# Nanobody substitutions against the Nab N-terminal domain

The target is the N-terminal domain of an arthropod Nab protein, and the binder is a nanobody.

Target sequence: MTSIPGNEAELQLYRVMQRASLLAYYDTLLEMGGDDLQQLCEAGEEEFLEIMALVGMANKPLHVRRMQKALQEWFNNPGE

Starting nanobody, numbered sequentially from its first residue: DVQLVESGGGLVHPGGSLRLSCAASGRTISTYGMGWFRQAPGKDREFVAAIRGGGGSTYYADSVQGRFTISRDNDKNSVYLQMNSLKPEDTAVYYCAASRLSLAPRGPEFYDYWGRGTQVTVSS

The predicted pose of the binder on its target:
């Protein structure tokens, strides 16, 4: 069962992961402190892949690709 | 190869304040996520506060929000926990922890290095 977002940062992460069908990893990513999408986007590739492995995607490369794509789409949101 | 040493614990009356220090050696921790945990007798270790590497964003357990402040001093390779308005339920051994990731994990399983702890006792 996925935790209910308690603030805007948690809600933004929830929405990104929901669109990517990755909500199974949401609670673990929250526990790691991953509710800052900007920081996740700014992480170097090696650190990002280690984070993905620790949340449970170590042998799920298609899930990692979906997360990467979802983060890029969020980062490129023209709503600036 | 990172060693963490906590200090600043002690006995204090309810409503008092203490400042815990965590000195790191072996490696520079400026980019590491750092955290404080505590464990009261007979209970599991619980998250208290965390601070991100690099940027300094902070997170707190609900039970300490507004009373405790985590901070870091990268020149001294150290992390601090300012504890104000202390209550008897804050009595515990407090542990400093470091994650090689820049995140600020709330889960203890995501921390790579741990200190030995410092005792904080809040009693009349």
């Amino acid at each position: 069962m996925t935790s209910i977002p308690g603030n805007e940062a948690e809600l933004q992460l929830y929405r990104v992961m929901q669109r990517a069908s990755l909500l199974a990893y949401y609670d673990t990513l929250l526990e790691m402190g991953g509710d800052d999408l900007q920081q996740l986007c700014e992480a170097g590739e090696e650190e990002f892949l280690e984070i993905m492995a620790l949340v449970g995607m170590a042998n799920k490369p298609l899930h990692v690709r979906r997360m990467q794509k979802a983060l890029q789409e969020w980062f490129n949101n023209p709503g600036e | 190869d990172v060693q963490l040493v906590e200090s600043g614990g002690g006995l204090v009356h309810p409503g008092g304040s203490l400042r815990l220090s965590c000195a790191a050696s072996g490696r520079t921790i400026s980019t590491y996520g750092m955290g404080w945990f505590r464990q009261a007798p007979g209970k599991d270790r619980e998250f208290v506060a965390a601070i991100r590497g690099g940027g300094g964003s902070t997170y707190y357990a609900d039970s300490v929000q507004g009373r405790f402040t985590i901070s870091r001093d990268n020149d001294k390779n150290s992390v601090y926990l300012q504890m104000n308005s202390l209550k008897p339920e804050d009595t515990a051994v407090y542990y400093c922890a470091a994650s090689r990731l820049s995140l600020a994990p709330r889960g203890p399983e995501f921390y790579d290095y741990w200190g030995r702890g410092t005792q904080v006792t809040v009693s009349s």

Each effect reported below rests on how a structure prediction model scores the interface, so the structures and the outcomes alike are computed, not measured.

## CDR2 against the acidic loop

Trial 1 changes R to Y at position 52 of the binder, in CDR2. In the starting design, the R52 side chain hydrogen-bonds to the backbone of target G33 and to Q39, forms a salt bridge with target D35, and lies against D36 and Q39. The predicted effect of this entry is favorable for binding, and Y52 joins the baseline. The tyrosine keeps a side-chain hydrogen bond to the G33 backbone and rests on G33, D36 and Q39, while the binder's S57 gains a hydrogen bond to D36. The salt bridge from position 52 is gone, but the binder's R106 also pairs with D35, which may be why the loss is tolerated.

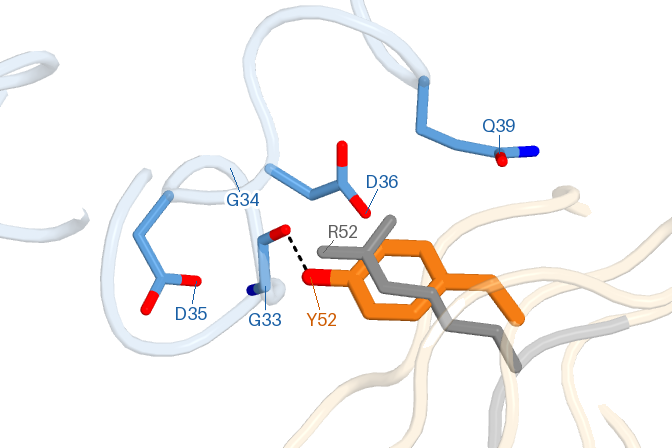
R to Y at position 52, with the old side chain in gray, the new one in orange and target residues G33, G34, D35, D36 and Q39 in blue. Throughout, dashed lines are the polar contacts of just the one model drawn; only those that persist from model to model count as bonds in the text.

## The CDR3 tip over the helices

Trial 2 makes two substitutions in the binder's CDR3: S to A at position 102 and L to I at position 103. S102 hydrogen-bonds to target Q39 and E47 through its side chain, and to E47 through its backbone as well. L103 sits against the hydrophobic side chains of M32 and I51. The pair was evaluated for its effect on predicted binding to the target, and the call is strongly unfavorable; the baseline stands. The model does not place either new side chain with confidence. Alanine lacks the serine hydroxyl, which may matter here, but this trial cannot divide the loss between the two positions.

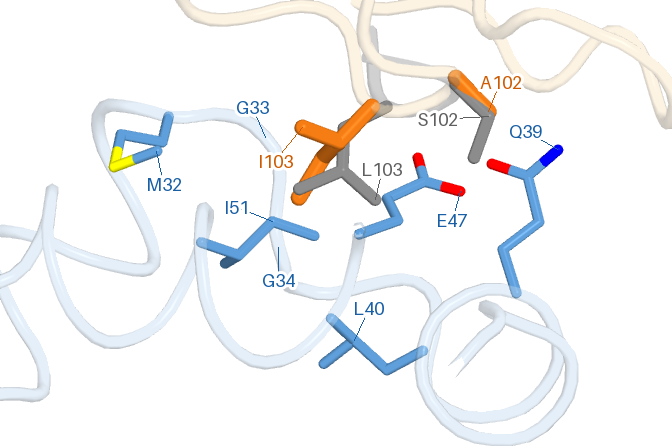
S to A at position 102 and L to I at position 103, shown with target residues M32, G33, G34, Q39, L40, E47 and I51.

Trial 3 returns to position 102 alone, changing S to W. The residue being replaced is the same small serine, with its hydrogen bonds to Q39 and E47. Carrying W102, the modelled complex with the target appears far less stable than the baseline, and the substitution is dropped. The tryptophan has no reliable predicted position, so there are no new contacts to interpret. Its size is the likeliest problem, since a bulky ring replaces a small polar side chain.

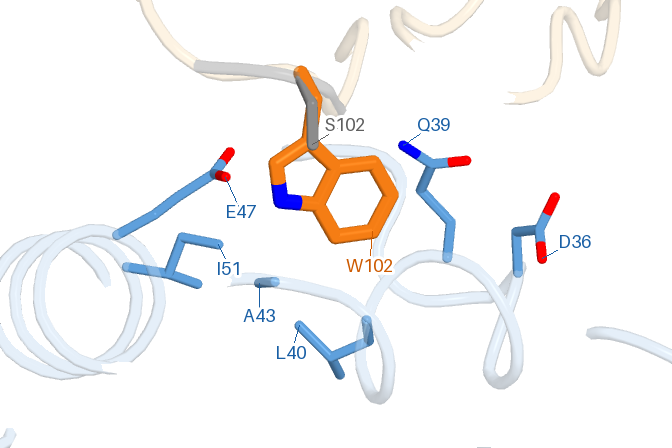
S to W at position 102, with the variant laid onto the earlier design's pose near target residues D36, Q39, L40, A43, E47 and I51.

Trial 4 pairs L to V at position 101 with R to Y at position 106, both in CDR3. L101 lies against target E47, E50 and I51. R106 forms a salt bridge with D35, and its backbone hydrogen-bonds with the backbone of E31. When the two substitutions are introduced into the baseline, predicted binding to the target declines sharply, so neither is kept. Neither new residue settles into a confident position. Valine is smaller than leucine and tyrosine lacks arginine's charge, so either change could contribute.

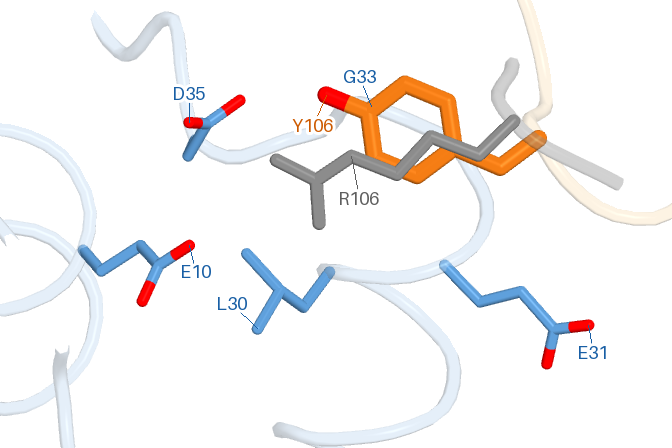
R to Y at position 106, shown with target residues E10, L30, E31, G33 and D35.

## CDR2 and both ends of CDR3

Trial 5 combines Y to R at position 59 in CDR2 with F to R at position 110, late in CDR3. Y59 has no steady contact with the target, whereas F110 rests on E31 and M32. Together the two substitutions strengthen predicted binding to the target, and both are carried forward. R59 now forms a salt bridge with D35 and a side-chain hydrogen bond to that residue's backbone. R110 forms a salt bridge with E31 and still touches M32. Elsewhere, L103 gains contact with Q39 and L101 loses I51, while the binder's E109 comes close to the like-charged E31. Added positive charge beside acidic residues probably helps, though the pair does not show how much each arginine gives.

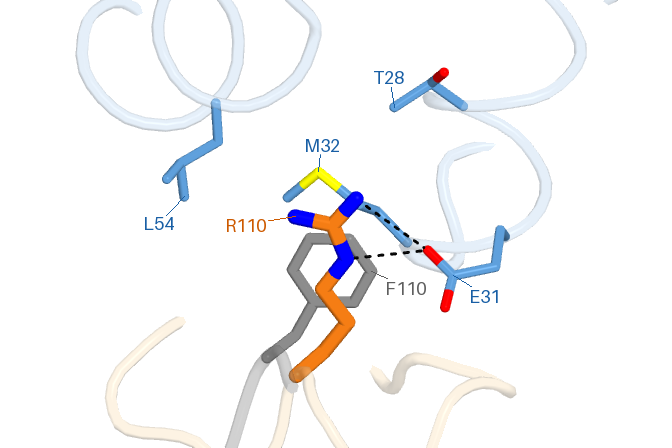
F to R at position 110, shown with target residues T28, E31, M32 and L54.

Trial 6 changes A to M at position 104 in CDR3. The alanine makes only marginal contact with target M32 and G33. The A to M substitution greatly reduces predicted affinity for the target, and A104 stays. The methionine itself gains nothing, grazing the same two residues. The change shows at its neighbors: Y52 loses its hydrogen bonds to the G33 backbone and to D35, along with its contact with G33, while L103 picks up G34. The longer side chain may be disturbing how the surrounding loops fit.

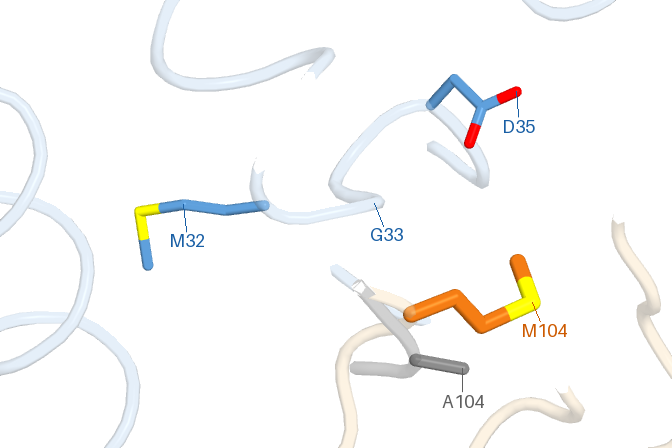
A to M at position 104, shown with target residues M32, G33 and D35.

Trial 7 takes R59, carried since trial 5, and changes it to T. This arginine holds D35 through a salt bridge and a hydrogen bond to its backbone. The predicted effect of this entry is highly unfavorable for binding, so R59 remains. The threonine has no dependable position in the model. It is short and uncharged, so it cannot replace the salt bridge. With R110 still present, this trial also isolates position 59 and suggests that its arginine matters in this background.

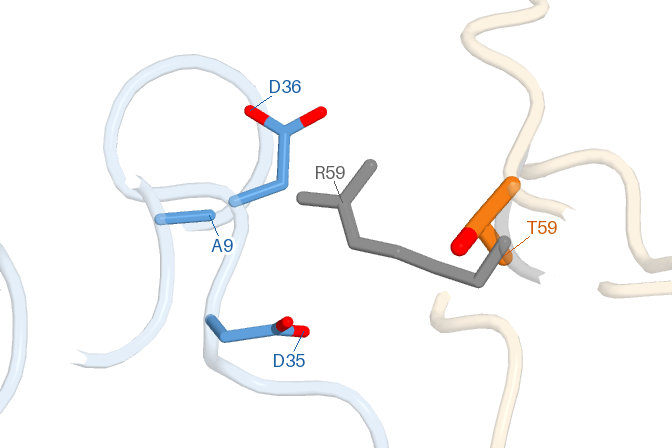
R to T at position 59, shown with target residues A9, D35 and D36.

Trial 8 changes L to I at position 101 and R to H at position 106. In the baseline, L101 lies against E47 and E50. R106 pairs with D35, reaches the L30 backbone with its side chain, and shares a backbone-to-backbone hydrogen bond with E31. The double substitution was evaluated for its effect on predicted binding to the target, and the call is strongly unfavorable; the baseline is unchanged. I101 now touches I51 instead, and H106 only grazes E31. Y52 also loses its hydrogen bond to D35, and R100 its salt bridge with E50. Histidine is usually uncharged near neutral pH, making it a poor stand-in for arginine beside an aspartate, but the two changes remain unseparated.

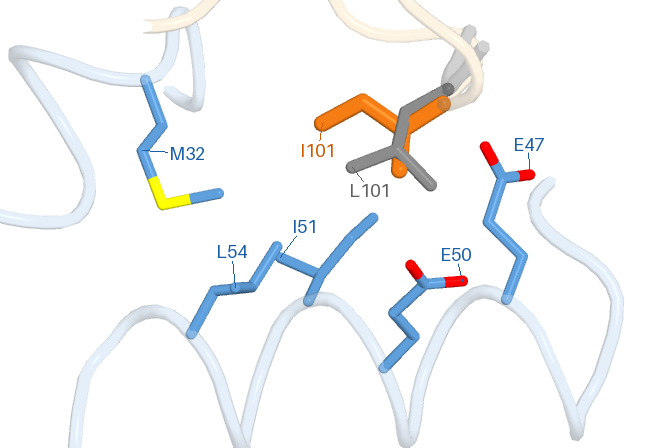
L to I at position 101, shown with target residues M32, E47, E50, I51 and L54.

## Between the acidic loop and the helical face

Trial 9 changes Y to F at position 52. The tyrosine side chain hydrogen-bonds to the G33 backbone and to D35, and its ring rests on G33, D36 and Q39. Carrying F52, the complex with the target appears less stable than the baseline in the model, and Y52 is retained. The phenylalanine keeps all the ring contacts but neither hydrogen bond. Nearby, a backbone hydrogen bond to Q39 passes from G53 to G55, and S102 gains contact with Q39. The missing hydroxyl is the natural suspect, because it is the only chemical difference between the two side chains.

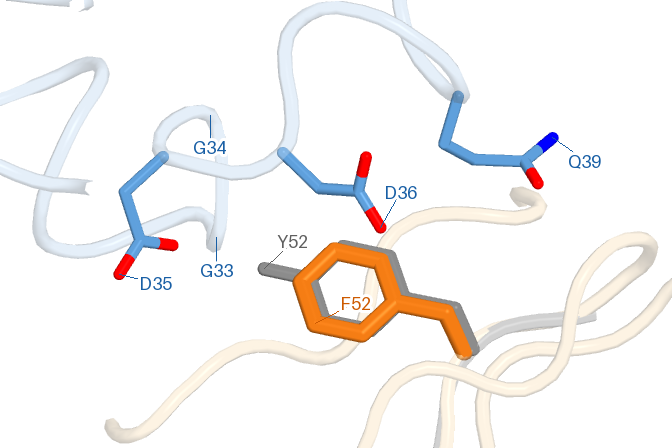
Y to F at position 52, shown with target residues G33, G34, D35, D36 and Q39.

Trial 10 tries K in place of Y at position 52, where the tyrosine's contacts are those just described. When lysine is introduced into the baseline, predicted binding to the target declines sharply, and the substitution is not kept. K52 does form a salt bridge with D35, and it keeps a hydrogen bond to the G33 backbone and contact with D36 and Q39. However, R59 loses its hydrogen bond to the D35 backbone, and L103 loses Q39 and L40. R59 and R106 already serve D35, so a third positive charge there is probably surplus.

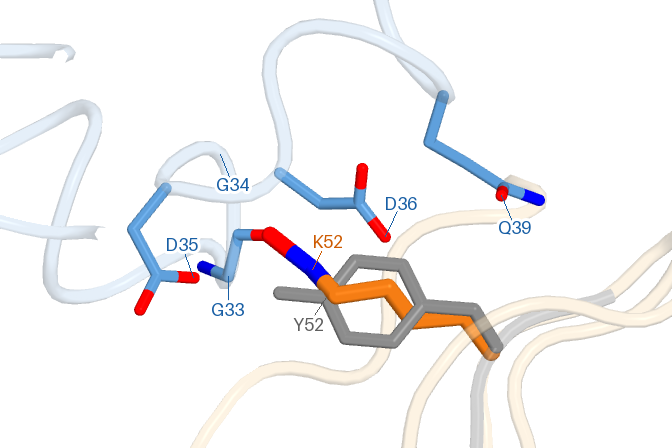
Y to K at position 52, shown with target residues G33, G34, D35, D36 and Q39.

Trial 11 changes L to A at position 101, with no partner substitution. The leucine lies along E47 and E50 on the target. Alanine here greatly weakens predicted binding to the target, and L101 stays. The model offers no confident placement for A101. The likely cost is lost hydrophobic bulk, as alanine keeps only a small part of the leucine side chain.

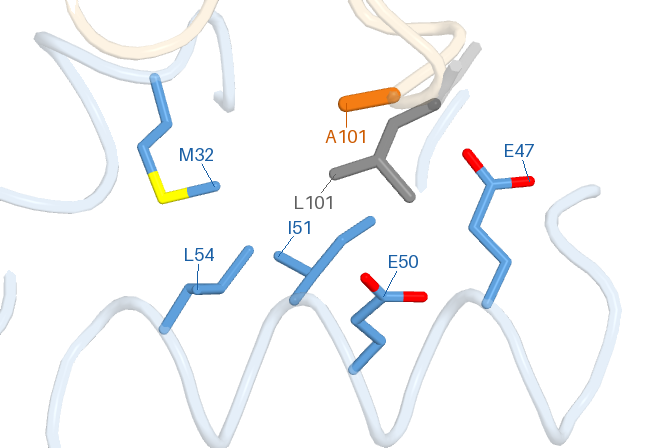
L to A at position 101, with the variant laid onto the earlier design's pose near target residues M32, E47, E50, I51 and L54.

Trial 12 puts H at position 52 in place of Y, again testing the residue that bonds to G33 and D35. The Y to H substitution reduces predicted affinity for the target, and the baseline holds. H52 still touches D36 and Q39 but loses G33 and the hydrogen bond to D35. Two gains elsewhere, a backbone hydrogen bond from L103 to E47 and contact between R106 and L30, do not make up the difference. Histidine is aromatic and polar, yet its smaller ring seems unable to replace tyrosine's reach.

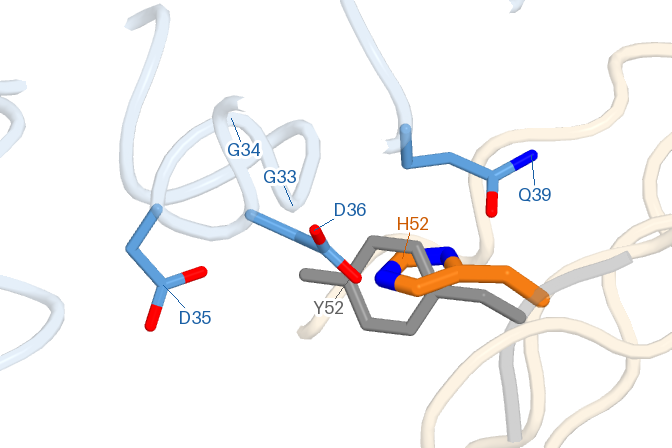
Y to H at position 52, shown with target residues G33, G34, D35, D36 and Q39.

## CDR3 from E31 to I51

Trial 13 joins R to Y at position 106 with G to T at position 107. R106 makes the D35 salt bridge, the side-chain hydrogen bond to the L30 backbone and the backbone pairing with E31; G107 just brushes E31. The predicted effect of this entry is unfavorable for binding, and both original residues stay. Y106 keeps the backbone pairing, rests on G33 and D35, and hydrogen-bonds to D35. T107 now lies against E31, and E109 is no longer close to that glutamate. A neutral hydrogen bond may be a weaker hold on D35 than a salt bridge, though threonine's share is unknown.

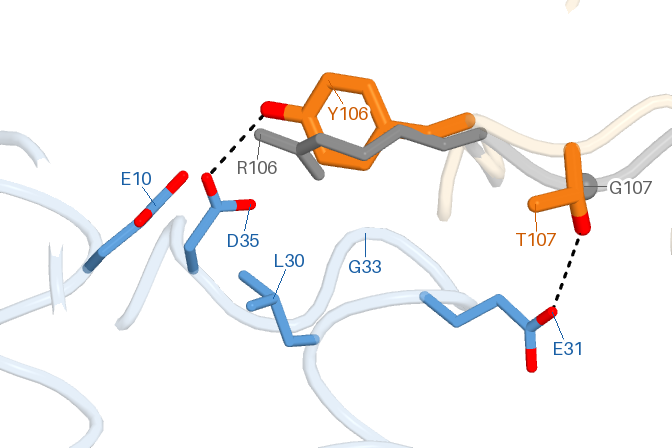
R to Y at position 106 and G to T at position 107, shown with target residues E10, L30, E31, G33 and D35.

Trial 14 changes R to Q at position 106 alone, putting the same three interactions at stake. The substitution was evaluated for its effect on predicted binding to the target, and the call is strongly unfavorable; R106 remains. Q106 barely reaches E31 and keeps none of the arginine's bonds. R59 also loses its hydrogen bond to the D35 backbone, and L103 its contact with Q39. Glutamine is polar but uncharged, which points to the positive charge as the feature that matters.

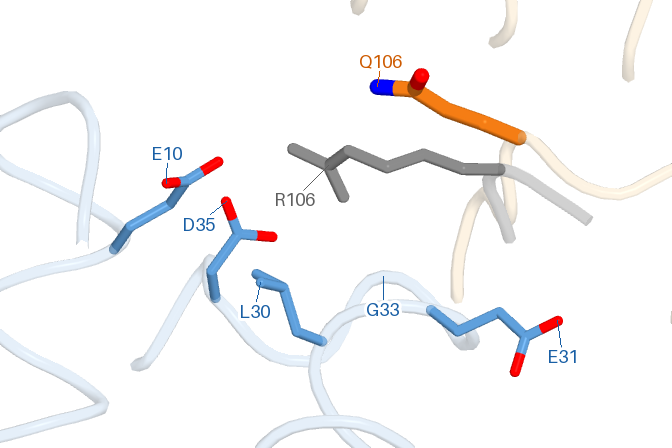
R to Q at position 106, shown with target residues E10, L30, E31, G33 and D35.

Trial 15 changes L to I at position 103, this time leaving S102 in place. The leucine sits among M32, Q39, L40 and I51 of the target. Carrying I103, the modelled complex appears more stable than the baseline, and the isoleucine is carried forward. It keeps all four contacts and adds G33. G55 takes over the backbone hydrogen bond to Q39 from G53, and S102 touches Q39, while R110 loses its salt bridge with E31. Isoleucine is as hydrophobic and as large as leucine but branches differently, which may suit this surface slightly better. The same substitution fared badly beside A102 in trial 2, which casts suspicion on the serine change, although the background also differed.

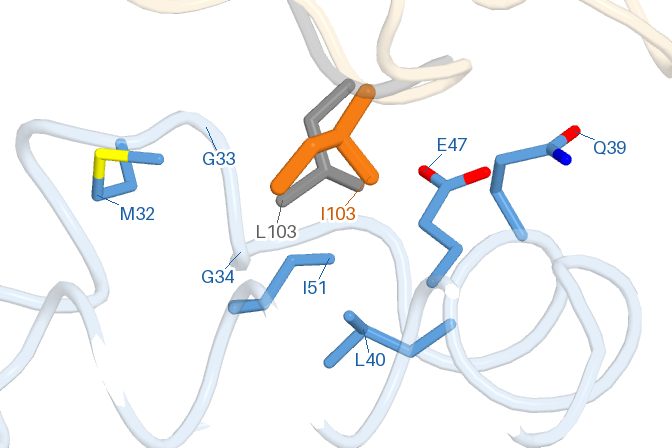
L to I at position 103, shown with target residues M32, G33, G34, Q39, L40, E47 and I51.

## CDR2 beside D35 and D36

Trial 16 changes Y to R at position 52, restoring the starting residue in the present background. Y52 still hydrogen-bonds to the G33 backbone and D35 and rests on G33, D36 and Q39. When arginine is introduced into the baseline, predicted binding to the target declines sharply, and Y52 stays. R52 regains the D35 salt bridge and hydrogen bonds to Q39 and the G33 backbone. Meanwhile R59 exchanges its hydrogen bond to the D35 backbone for one to the L30 backbone and touches G33, and both G55 and S102 lose their contacts with Q39. As with lysine, a third positive charge near D35 probably competes with the arginines already there.

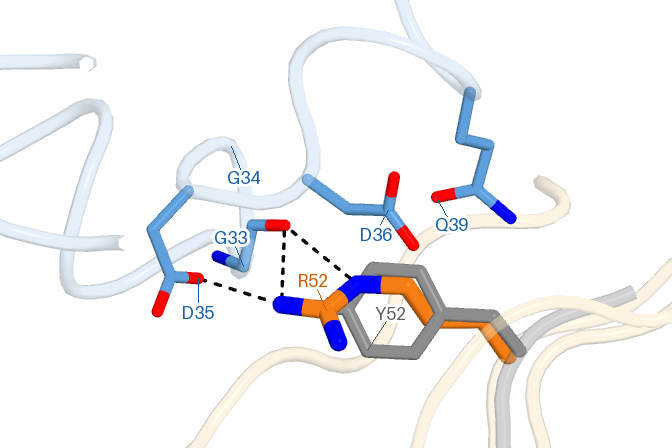
Y to R at position 52, shown with target residues G33, G34, D35, D36 and Q39.

The best design overall is therefore the baseline left by trial 15, with Y52, R59, I103 and R110. It is predicted to bind far better than the starting nanobody.

Final nanobody: DVQLVESGGGLVHPGGSLRLSCAASGRTISTYGMGWFRQAPGKDREFVAAIYGGGGSTRYADSVQGRFTISRDNDKNSVYLQMNSLKPEDTAVYYCAASRLSIAPRGPERYDYWGRGTQVTVSS

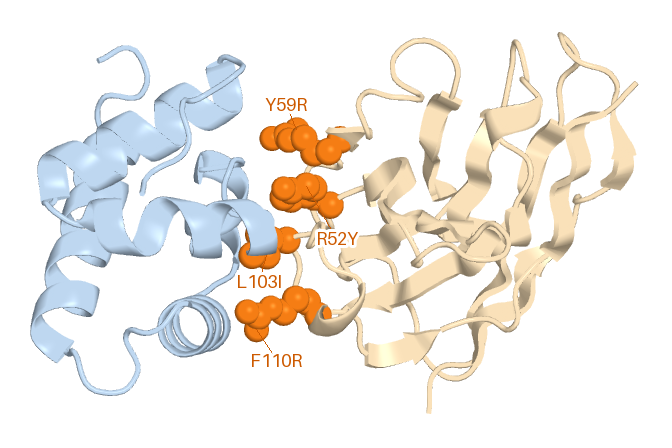
The whole final complex, with the target in pale blue, the binder in pale orange and the side chains that differ from the start as orange spheres.

## What this target wants from a binder

The predictions favor a binder that meets the acidic loop around D35 with a few well-placed positive charges. Arginine at position 106 is the clearest case: glutamine alone fails there, and tyrosine and histidine fail in combinations. Arginine at 59 also appears important, since threonine costs a great deal. Position 52 works differently. It favors tyrosine, an aromatic ring with a hydroxyl, over phenylalanine, histidine, lysine and arginine, so a salt bridge gained there does not guarantee a better design.

Over the helices, the predictions favor hydrophobic side chains of good size. Leucine at 101 is preferred to alanine; valine and isoleucine were tried only alongside changes at 106, so their own effects stay open. Isoleucine at 103 improves on leucine when S102 is intact. Position 102 favors a small polar residue: tryptophan is strongly disfavored, and alanine is doubtful because it was tested only with a second change. Position 104 favors alanine over the bulkier methionine, even though it hardly meets the target.

Two points remain unsettled. Arginine at 110 arrived together with R59, and its salt bridge with E31 is absent from the final model, so its own value is unclear. Threonine at 107 was tried only with a change at 106. What the predictions most consistently disfavor is removing the charge at 59 or 106, adding another at 52, or crowding the CDR3 tip with bulk.